Designing a minibinder against a Tessaracoccus DUF4919 domain-containing protein

The target is a DUF4919 domain-containing protein from Tessaracoccus, or possibly one domain of it.

Target sequence: MSLQSAFSAYLDAPGPTRLAELHREITSSHNFLRATVWLERATELADASRHDELIRLLTRLMPGVLLSPTAHAMLSVAYGGIGEREESQRQRFYAEVSLEAIAGSGDGTEERPWRVLHVADEYALLSSLGLAPAGQRSVETSGRLIDEITVSDGTQRWFELV

Starting binder sequence: RRRRRWSEGEMRRLEAKLEGLKIELKLIKYQIYDTEDLIEDLLESLENPKTSEETKKEDLKRLAEAKKTRKELKEEYAKVKKKFEKLKKKIEE

The two are predicted to dock like this:
């Protein structure tokens, strides 16, 4: 299945099977490994309002960051900063779709962790729920990367890094 | 105000199809970028004197496959672009 087919199918009927297929297409891309180390540089560019450079950086990381609400939110701000309002709005839509994909992938319990492709997006989901991280424990078991995040009220939220 | 007898439902459907084709074009472009980055990395590896002969042999095979993928993606892009332009022209009539 191609990336385009997987993305189109997911958007048409969101669900766990179609999300898993889309995850597979993204994680098998060459850029996916490079897309795991982008946040520091992207943050520097965003803080300096270097919009064109930020757009080039994140676009070159596609499709690896295609389902990152963090990346799309940054792109939305950057496109707005250069006056490209239609594309800014489109990026905001993709940020919402990406966030809904994470929220729908589980319930944040140990038994049904939320599934993310990028560590930055764990924090994006928590922020959307009004939760602040206070601690983190990470475990790798049988090829699964699990993050247990303790939030400021002392409870835990569980993520699997796909 | 009405230049053709498109219903409001038909016009919304045609515009949604046009937006879907824009998304498809963008996703194909992303895959072309990903493939071009792979080609660049493979060429850098092949030019590196520290790269082993075993790695160079694998890199040449991967490079040939990546070039084929890039060609296929560019062909797909052109095909979808034609669909997009045809639909855009139809809506503008």
């Amino acid at each position: 299945m191609s990336l385009q087919s997987a993305f189109s199918a997911y958007l048409d009927a969101p669900g766990p099977t179609r999300l898993a297929e889309l995850h597979r297409e993204i994680t098998s891309s060459h850029n996916f490994l490079r897309a795991t180390v982008w946040l520091e540089r992207a943050t520097e560019l965003a803080d300096a309002s270097r919009h064109d450079e930020l757009i080039r950086l994140l676009t070159r990381l596609m499709p690896g960051v295609l389902l990152s609400p963090t990346a799309h939110a940054m792109l939305s701000v950057a496109y707005g900063g250069i006056g490209e309002r239609e594309e800014s709005q489109r990026q905001r839509f993709y940020a919402e779709v990406s966030l809904e994909a994470i929220a729908g992938s589980g319930d944040g319990t140990e038994e049904r962790p939320w599934r993310v492709l990028h560590v930055a997006d764990e924090y994006a989901l928590l922020s959307s729920l009004g939760l602040a991280p206070a601690g983190q424990r990470s475990v790798e078991t049988s090829g699964r990367l699990i993050d247990e995040i303790t939030v400021s009220d002392g409870t835990q939220r569980w993520f699997e890094l796909v | 105000r009405r230049r053709r007898r498109w219903s409001e439902g038909e016009m919304r459907r045609l515009e949604a199809k046009l937006e879907g084709l824009k998304i498809e074009l963008k996703l194909i472009k992303y895959q072309i970028y990903d493939t071009e980055d792979l080609i660049e990395d493979l060429l850098e590896s092949l030019e590196n004197p520290k790269t082993s002969e075993e790695t160079k042999k694998e890199d040449l095979k991967r490079l040939a496959e990546a070039k084929k993928t890039r060609k296929e993606l560019k062909e797909e892009y052109a095909k979808v672009k034609k669909k997009f332009e045809k639909l855009k022209k139809k809506i503008e009539e």

All structures here are computer models, and all effects on binding are predicted from them rather than measured.

The first step makes the edit E24D in the binder's first helix, and the predicted effect is positive. E24 rests against the target's Q4, whereas the shorter aspartate only grazes it, and the binder's L27 gains a contact with target L3. Since the charge is unchanged, the benefit may come from a shorter side chain letting the helix settle more snugly. This design becomes the template, the base for further edits.

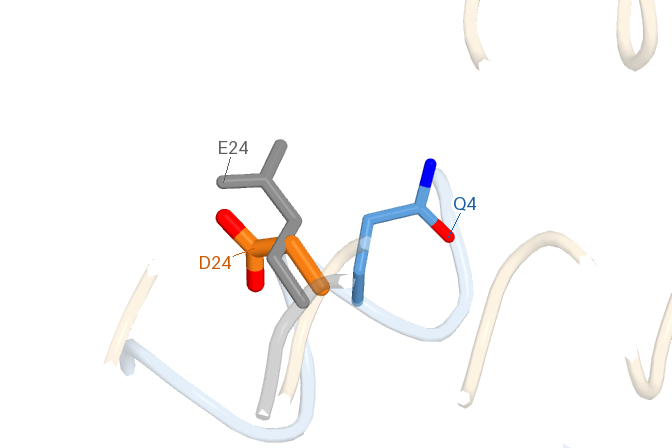
E24D beside target Q4, with the old side chain in gray, the new one in orange and the target in blue. Here and below, any dashes link polar atoms that lie close in one sampled model; the discussion ignores those that don't recur across predictions.

The second step, I28K, lowers predicted affinity. One helical turn from position 24, I28 also lies against target Q4, and lysine keeps little of that contact. A compact, branched side chain probably covers this spot better than a flexible, charged one. The template keeps I28.

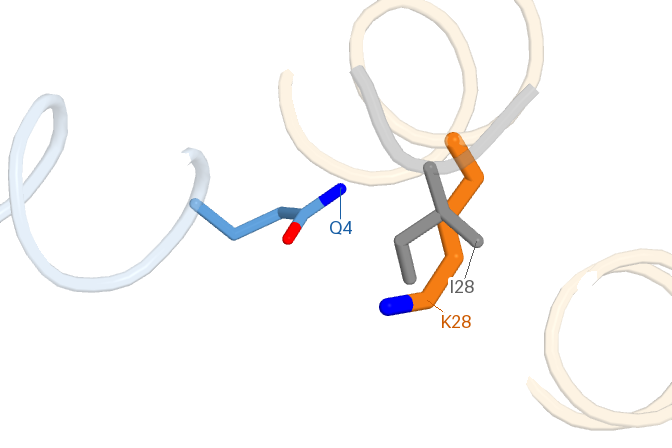
I28K next to target Q4.

Y30R, the third step, is predicted to destabilize the complex strongly. Y30 sits in the first helix against the target's M62, and with arginine there the model cannot place the binder reliably. The likely cause is the exchange of an aromatic ring for a charged group on a nonpolar surface. Y30 stays.

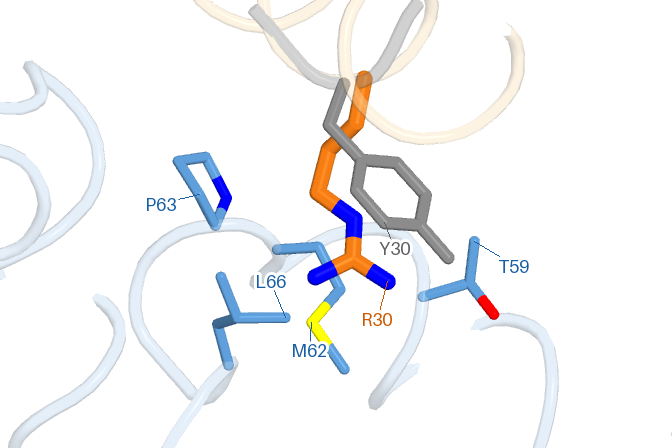
Y30R laid onto the earlier design's pose, with target T59, M62, P63 and L66.

In the fourth step, D34L has a large negative predicted effect. A turn further along the helix, D34 nestles against target S29, H30 and N31 and hydrogen-bonds to the backbone of the latter two. The variant has no dependable binding pose. Leucine is similar in shape but its side chain cannot accept hydrogen bonds, which suggests that these bonds anchor the helix. The edit is dropped.

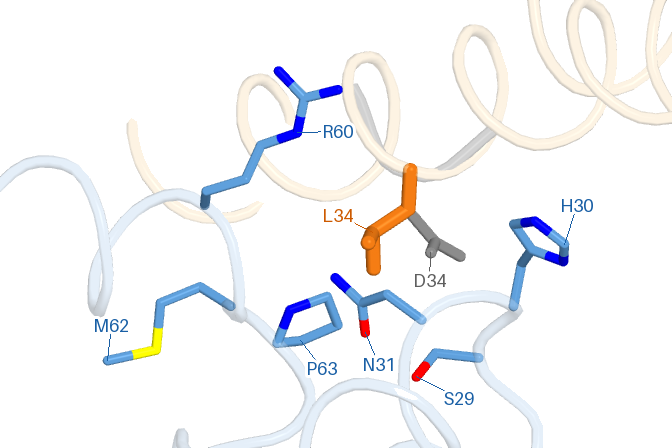
D34L laid onto the earlier design's pose, among target residues including S29, H30, N31 and P63.

The fifth step combines K26Y/I28S, and predicted affinity is far lower. In the template, K26 forms a salt bridge with target E87 and I28 touches target Q4. The pair removes both a positive charge and a nonpolar side chain from the first helix, leaving the binder's placement uncertain. Neither edit is tested alone, so the loss cannot be assigned to either, and both are discarded.

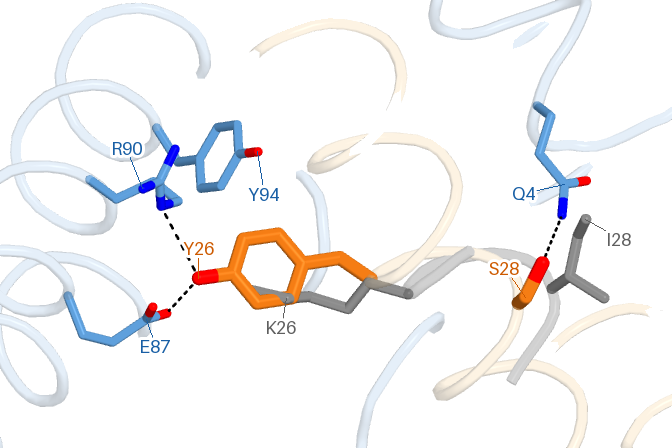
K26Y/I28S with target Q4, E87, R90 and Y94.

E19K, the sixth step, is predicted to be highly deleterious. E19 lies earlier in the same helix and pairs with the target's R90. Lysine reverses the charge, plausibly turning attraction into repulsion, although the modelled complex is too uncertain to show this. The template retains E19.

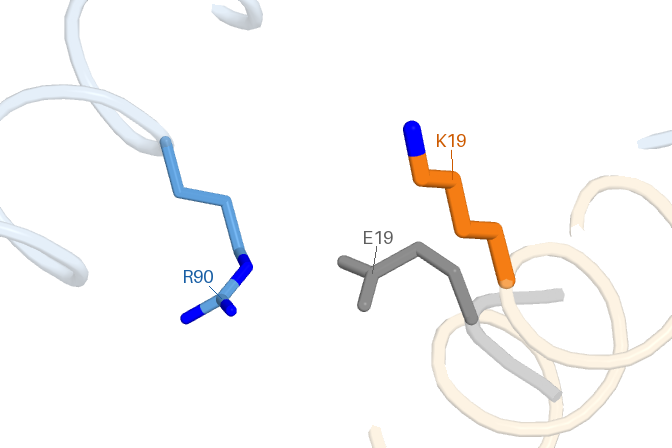
E19K and target R90.

The seventh step, L27M/D37N, is predicted to stabilize the complex. In the middle of the binding helix, M27 meets the same target residues as leucine did: L3, Q4, F7 and L66. Position 37 gives up a salt bridge with target R60, and the asparagine instead hydrogen-bonds to that residue's backbone and to target N31. Elsewhere, binder D24 gains a hydrogen bond to target S8, and binder Y30 extends its packing to target P63 and L66. A flexible methionine and an amide that can both donate and accept hydrogen bonds may together seat the helix better, but their shares cannot be separated. Both enter the template.

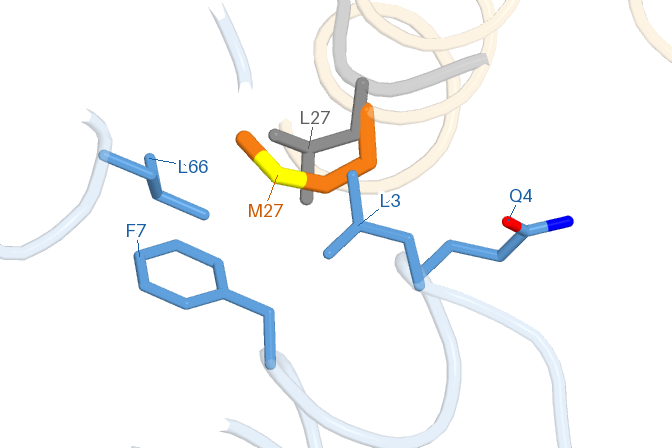
L27M among target L3, Q4, F7 and L66.

R4D, the eighth step, is predicted to be neutral. Position 4 is in the binder's N-terminal loop, where neither side chain makes lasting contact with the target, which probably explains why even a charge reversal matters so little. The template is unchanged.

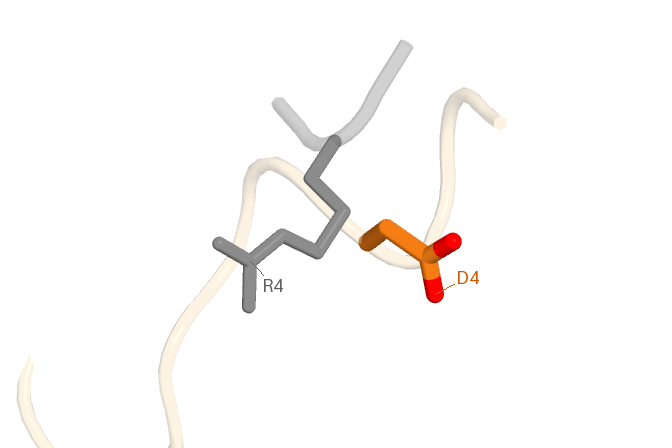
R4D, with the old binder laid onto the new pose and no target residue close enough to draw.

The ninth step, R1S, leaves predicted affinity about where it was. At the tip of the same loop, neither arginine nor serine engages the target consistently. R1 is kept.

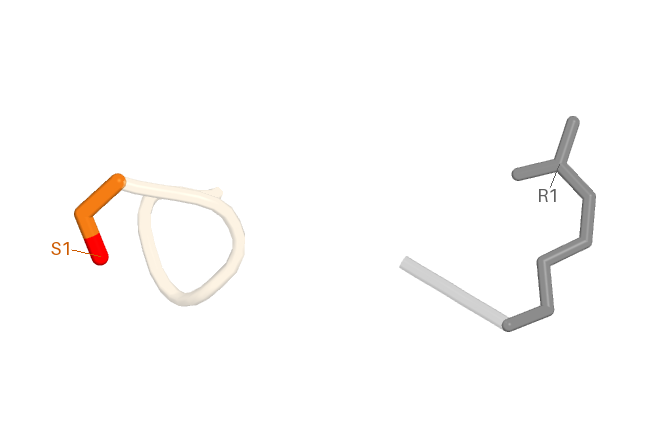
R1S, with the old binder laid onto the new pose and no target residue within drawing range.

With K26R in the tenth step, predicted affinity is higher. Arginine preserves the salt bridge to target E87 and, like lysine, sits near the positive charge of target R90. It also reaches target Y94, both lying against it and hydrogen-bonding to it, as its long side chain and flat guanidinium group are well suited to do. These gains appear to outweigh a lost hydrogen bond between binder Q31 and target Q4. R26 joins the template.

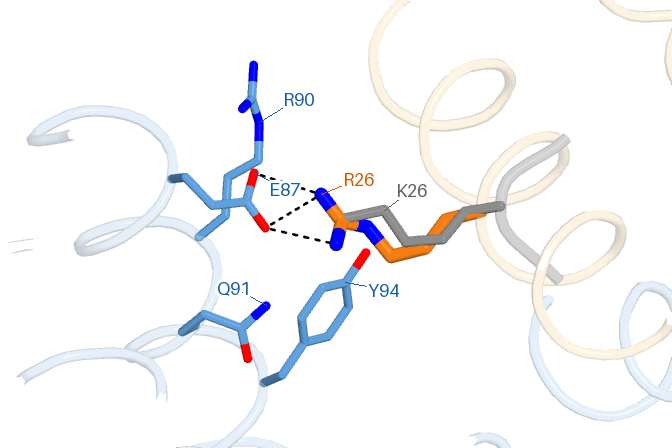
K26R with target E87, R90, Q91 and Y94.

The eleventh step is D41N, and its predicted effect is strongly negative. Toward the far end of the first helix, D41 leans on target H30, hydrogen-bonds to it and forms a salt bridge with target R34. Asparagine holds no stable contact there. The binder also shifts, so that its K22 loses a salt bridge with target E86 and moves away from target R90, and its M27 leaves target L3. Because aspartate and asparagine are nearly the same size, the negative charge is probably what secures this end. D41 remains.

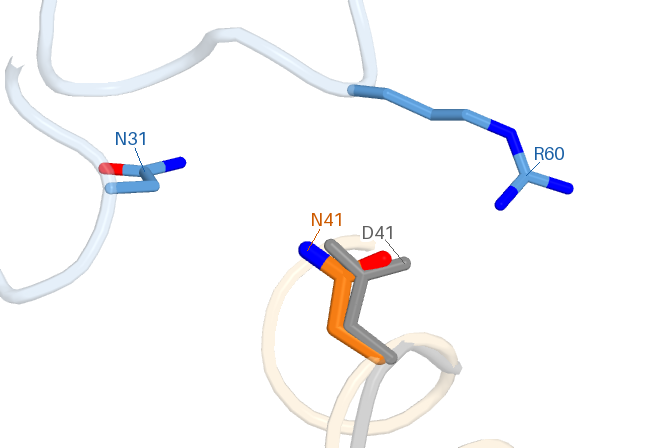
D41N, with the old binder laid onto the new pose, near target N31 and R60.

D24Q, the twelfth step, is predicted to be deleterious. Glutamine keeps the contact with target Q4 and adds a hydrogen bond to it, as does E76 in the binder's second helix, so the contacts do not explain the loss. Both glutamate and glutamine fare worse than aspartate here, which points to a preference for the shorter side chain. The template keeps D24.

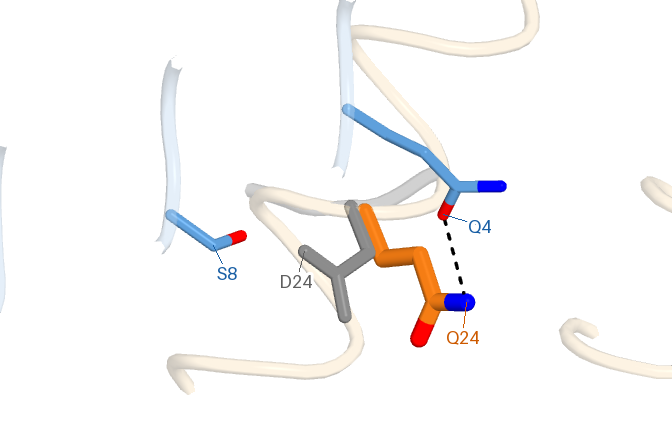
D24Q beside target Q4 and S8.

In the thirteenth step, R26M is predicted to destabilize the complex. Methionine still lies against target Y94, but the hydrogen bond to it and the salt bridge to target E87 are gone. Relief from the like charge of target R90 and the return of binder Q31's hydrogen bond to target Q4 do not compensate. Position 26 seems to need polar interactions as well as packing, and R26 stays.

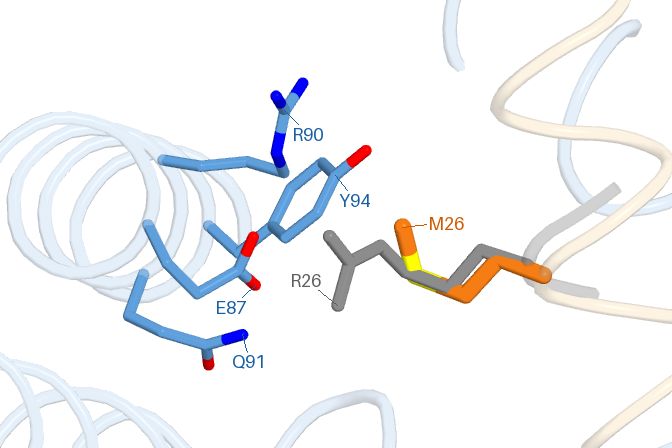
R26M with target E87, R90, Q91 and Y94.

Y30N, the fourteenth step, gives much lower predicted affinity. The template's tyrosine spans target M62, P63 and L66, a hydrophobic patch that a small, polar asparagine is unlikely to cover, and no reliable pose emerges. Taken with Y30R, this suggests that the site depends on the ring's broad nonpolar face. The edit is set aside.

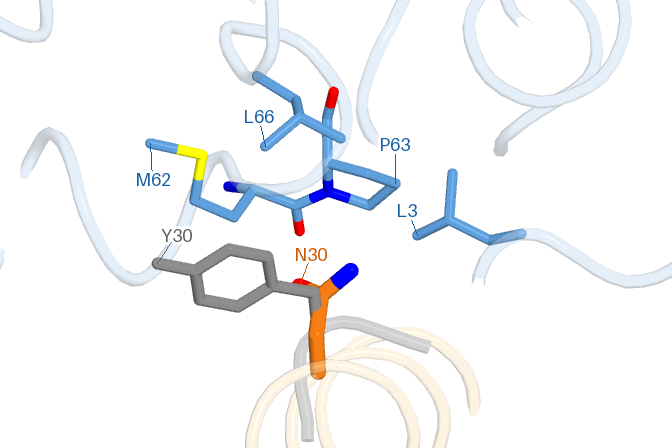
Y30N laid onto the earlier design's pose, with target L3, M62, P63 and L66.

The fifteenth step, M11L, has no appreciable predicted effect. It swaps one hydrophobic residue for another early in the first helix, where neither keeps contact with the target. M11 is retained.

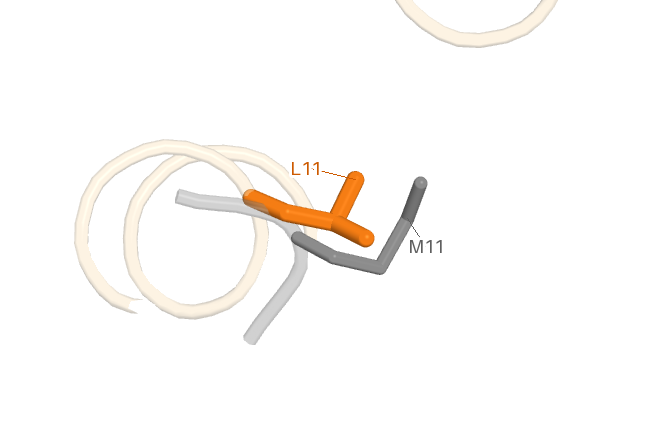
M11L, with no target residue near enough to draw.

E47K, the sixteenth step, is predicted to be neutral. Position 47 lies beyond the interface at the other end of that helix, and has no regular target partner with either charge. A salt bridge appears between binder E40 and target R60 but brings no evident net gain. The template keeps E47.

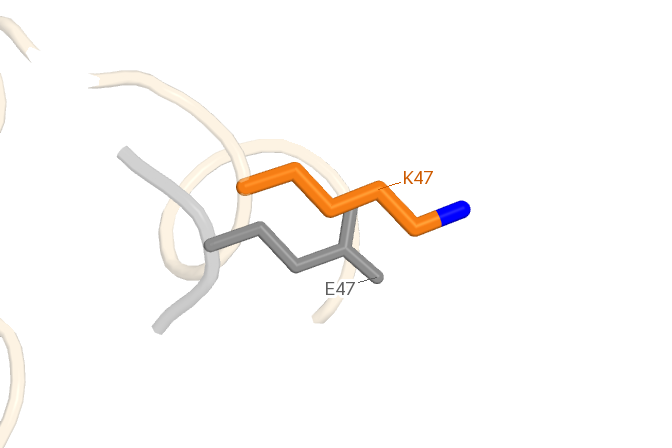
E47K, with no target residue close enough to show.

After L38Y in the seventeenth step, predicted affinity is essentially unchanged. From its place on the first helix, tyrosine rests on target H30 as leucine does. Binder D41 no longer packs against that histidine, and binder K22 loses its salt bridge to target E86, without a clear overall cost. The larger ring seems tolerated but offers no advantage, so L38 stays.

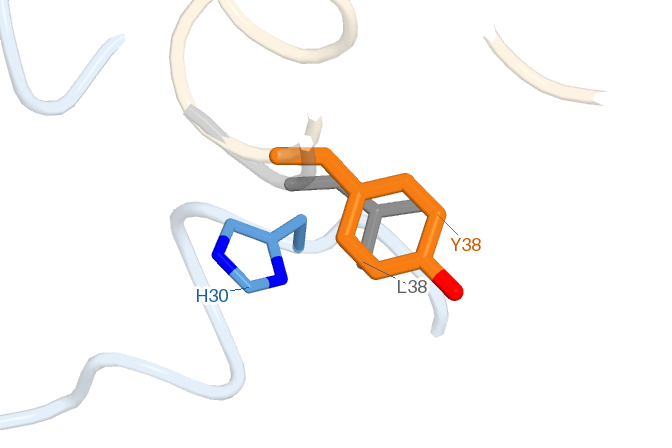
L38Y against target H30.

The best design overall carries E24D/K26R/L27M/D37N. Its predicted affinity is far higher than that of the starting binder, and its interface is modelled with confidence.

Final binder sequence: RRRRRWSEGEMRRLEAKLEGLKIDLRMIKYQIYDTENLIEDLLESLENPKTSEETKKEDLKRLAEAKKTRKELKEEYAKVKKKFEKLKKKIEE

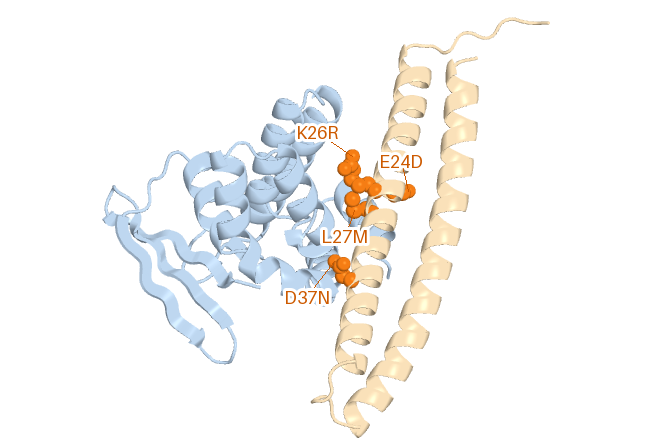
The whole final complex, with the target in pale blue, the binder in pale orange and the side chains of E24D/K26R/L27M/D37N as orange spheres.

For this target, the predictions favor one long binding helix with a nonpolar center and polar anchors on either side. At the center, they favor an aromatic ring at binder position 30, over target M62, P63 and L66. Beside it, hydrophobic side chains at 23, 27 and 28 cover the target surface around L3, Q4, F7 and L11, and the short aspartate is preferred at 24. On one side, arginine is the best residue tried at binder position 26, where it engages both target E87 and Y94. On the other, the predictions favor aspartate at 34 for the backbone of target H30 and N31, and aspartate at 41 for target H30 and R34. Binder M27 and N37 are supported only as a pair.

The predictions argue against replacing the binder's Y30 with a charged or small polar residue, making 34 hydrophobic, neutralizing 26 or 41, lengthening 24 or putting lysine at 28. They also disfavor lysine at 19, even though the salt bridge from E19 to target R90 is absent from the final model. Binder position 38 accepts either leucine or tyrosine, and the edits tried away from the interface, at 1, 4, 11 and 47, make little difference to predicted affinity.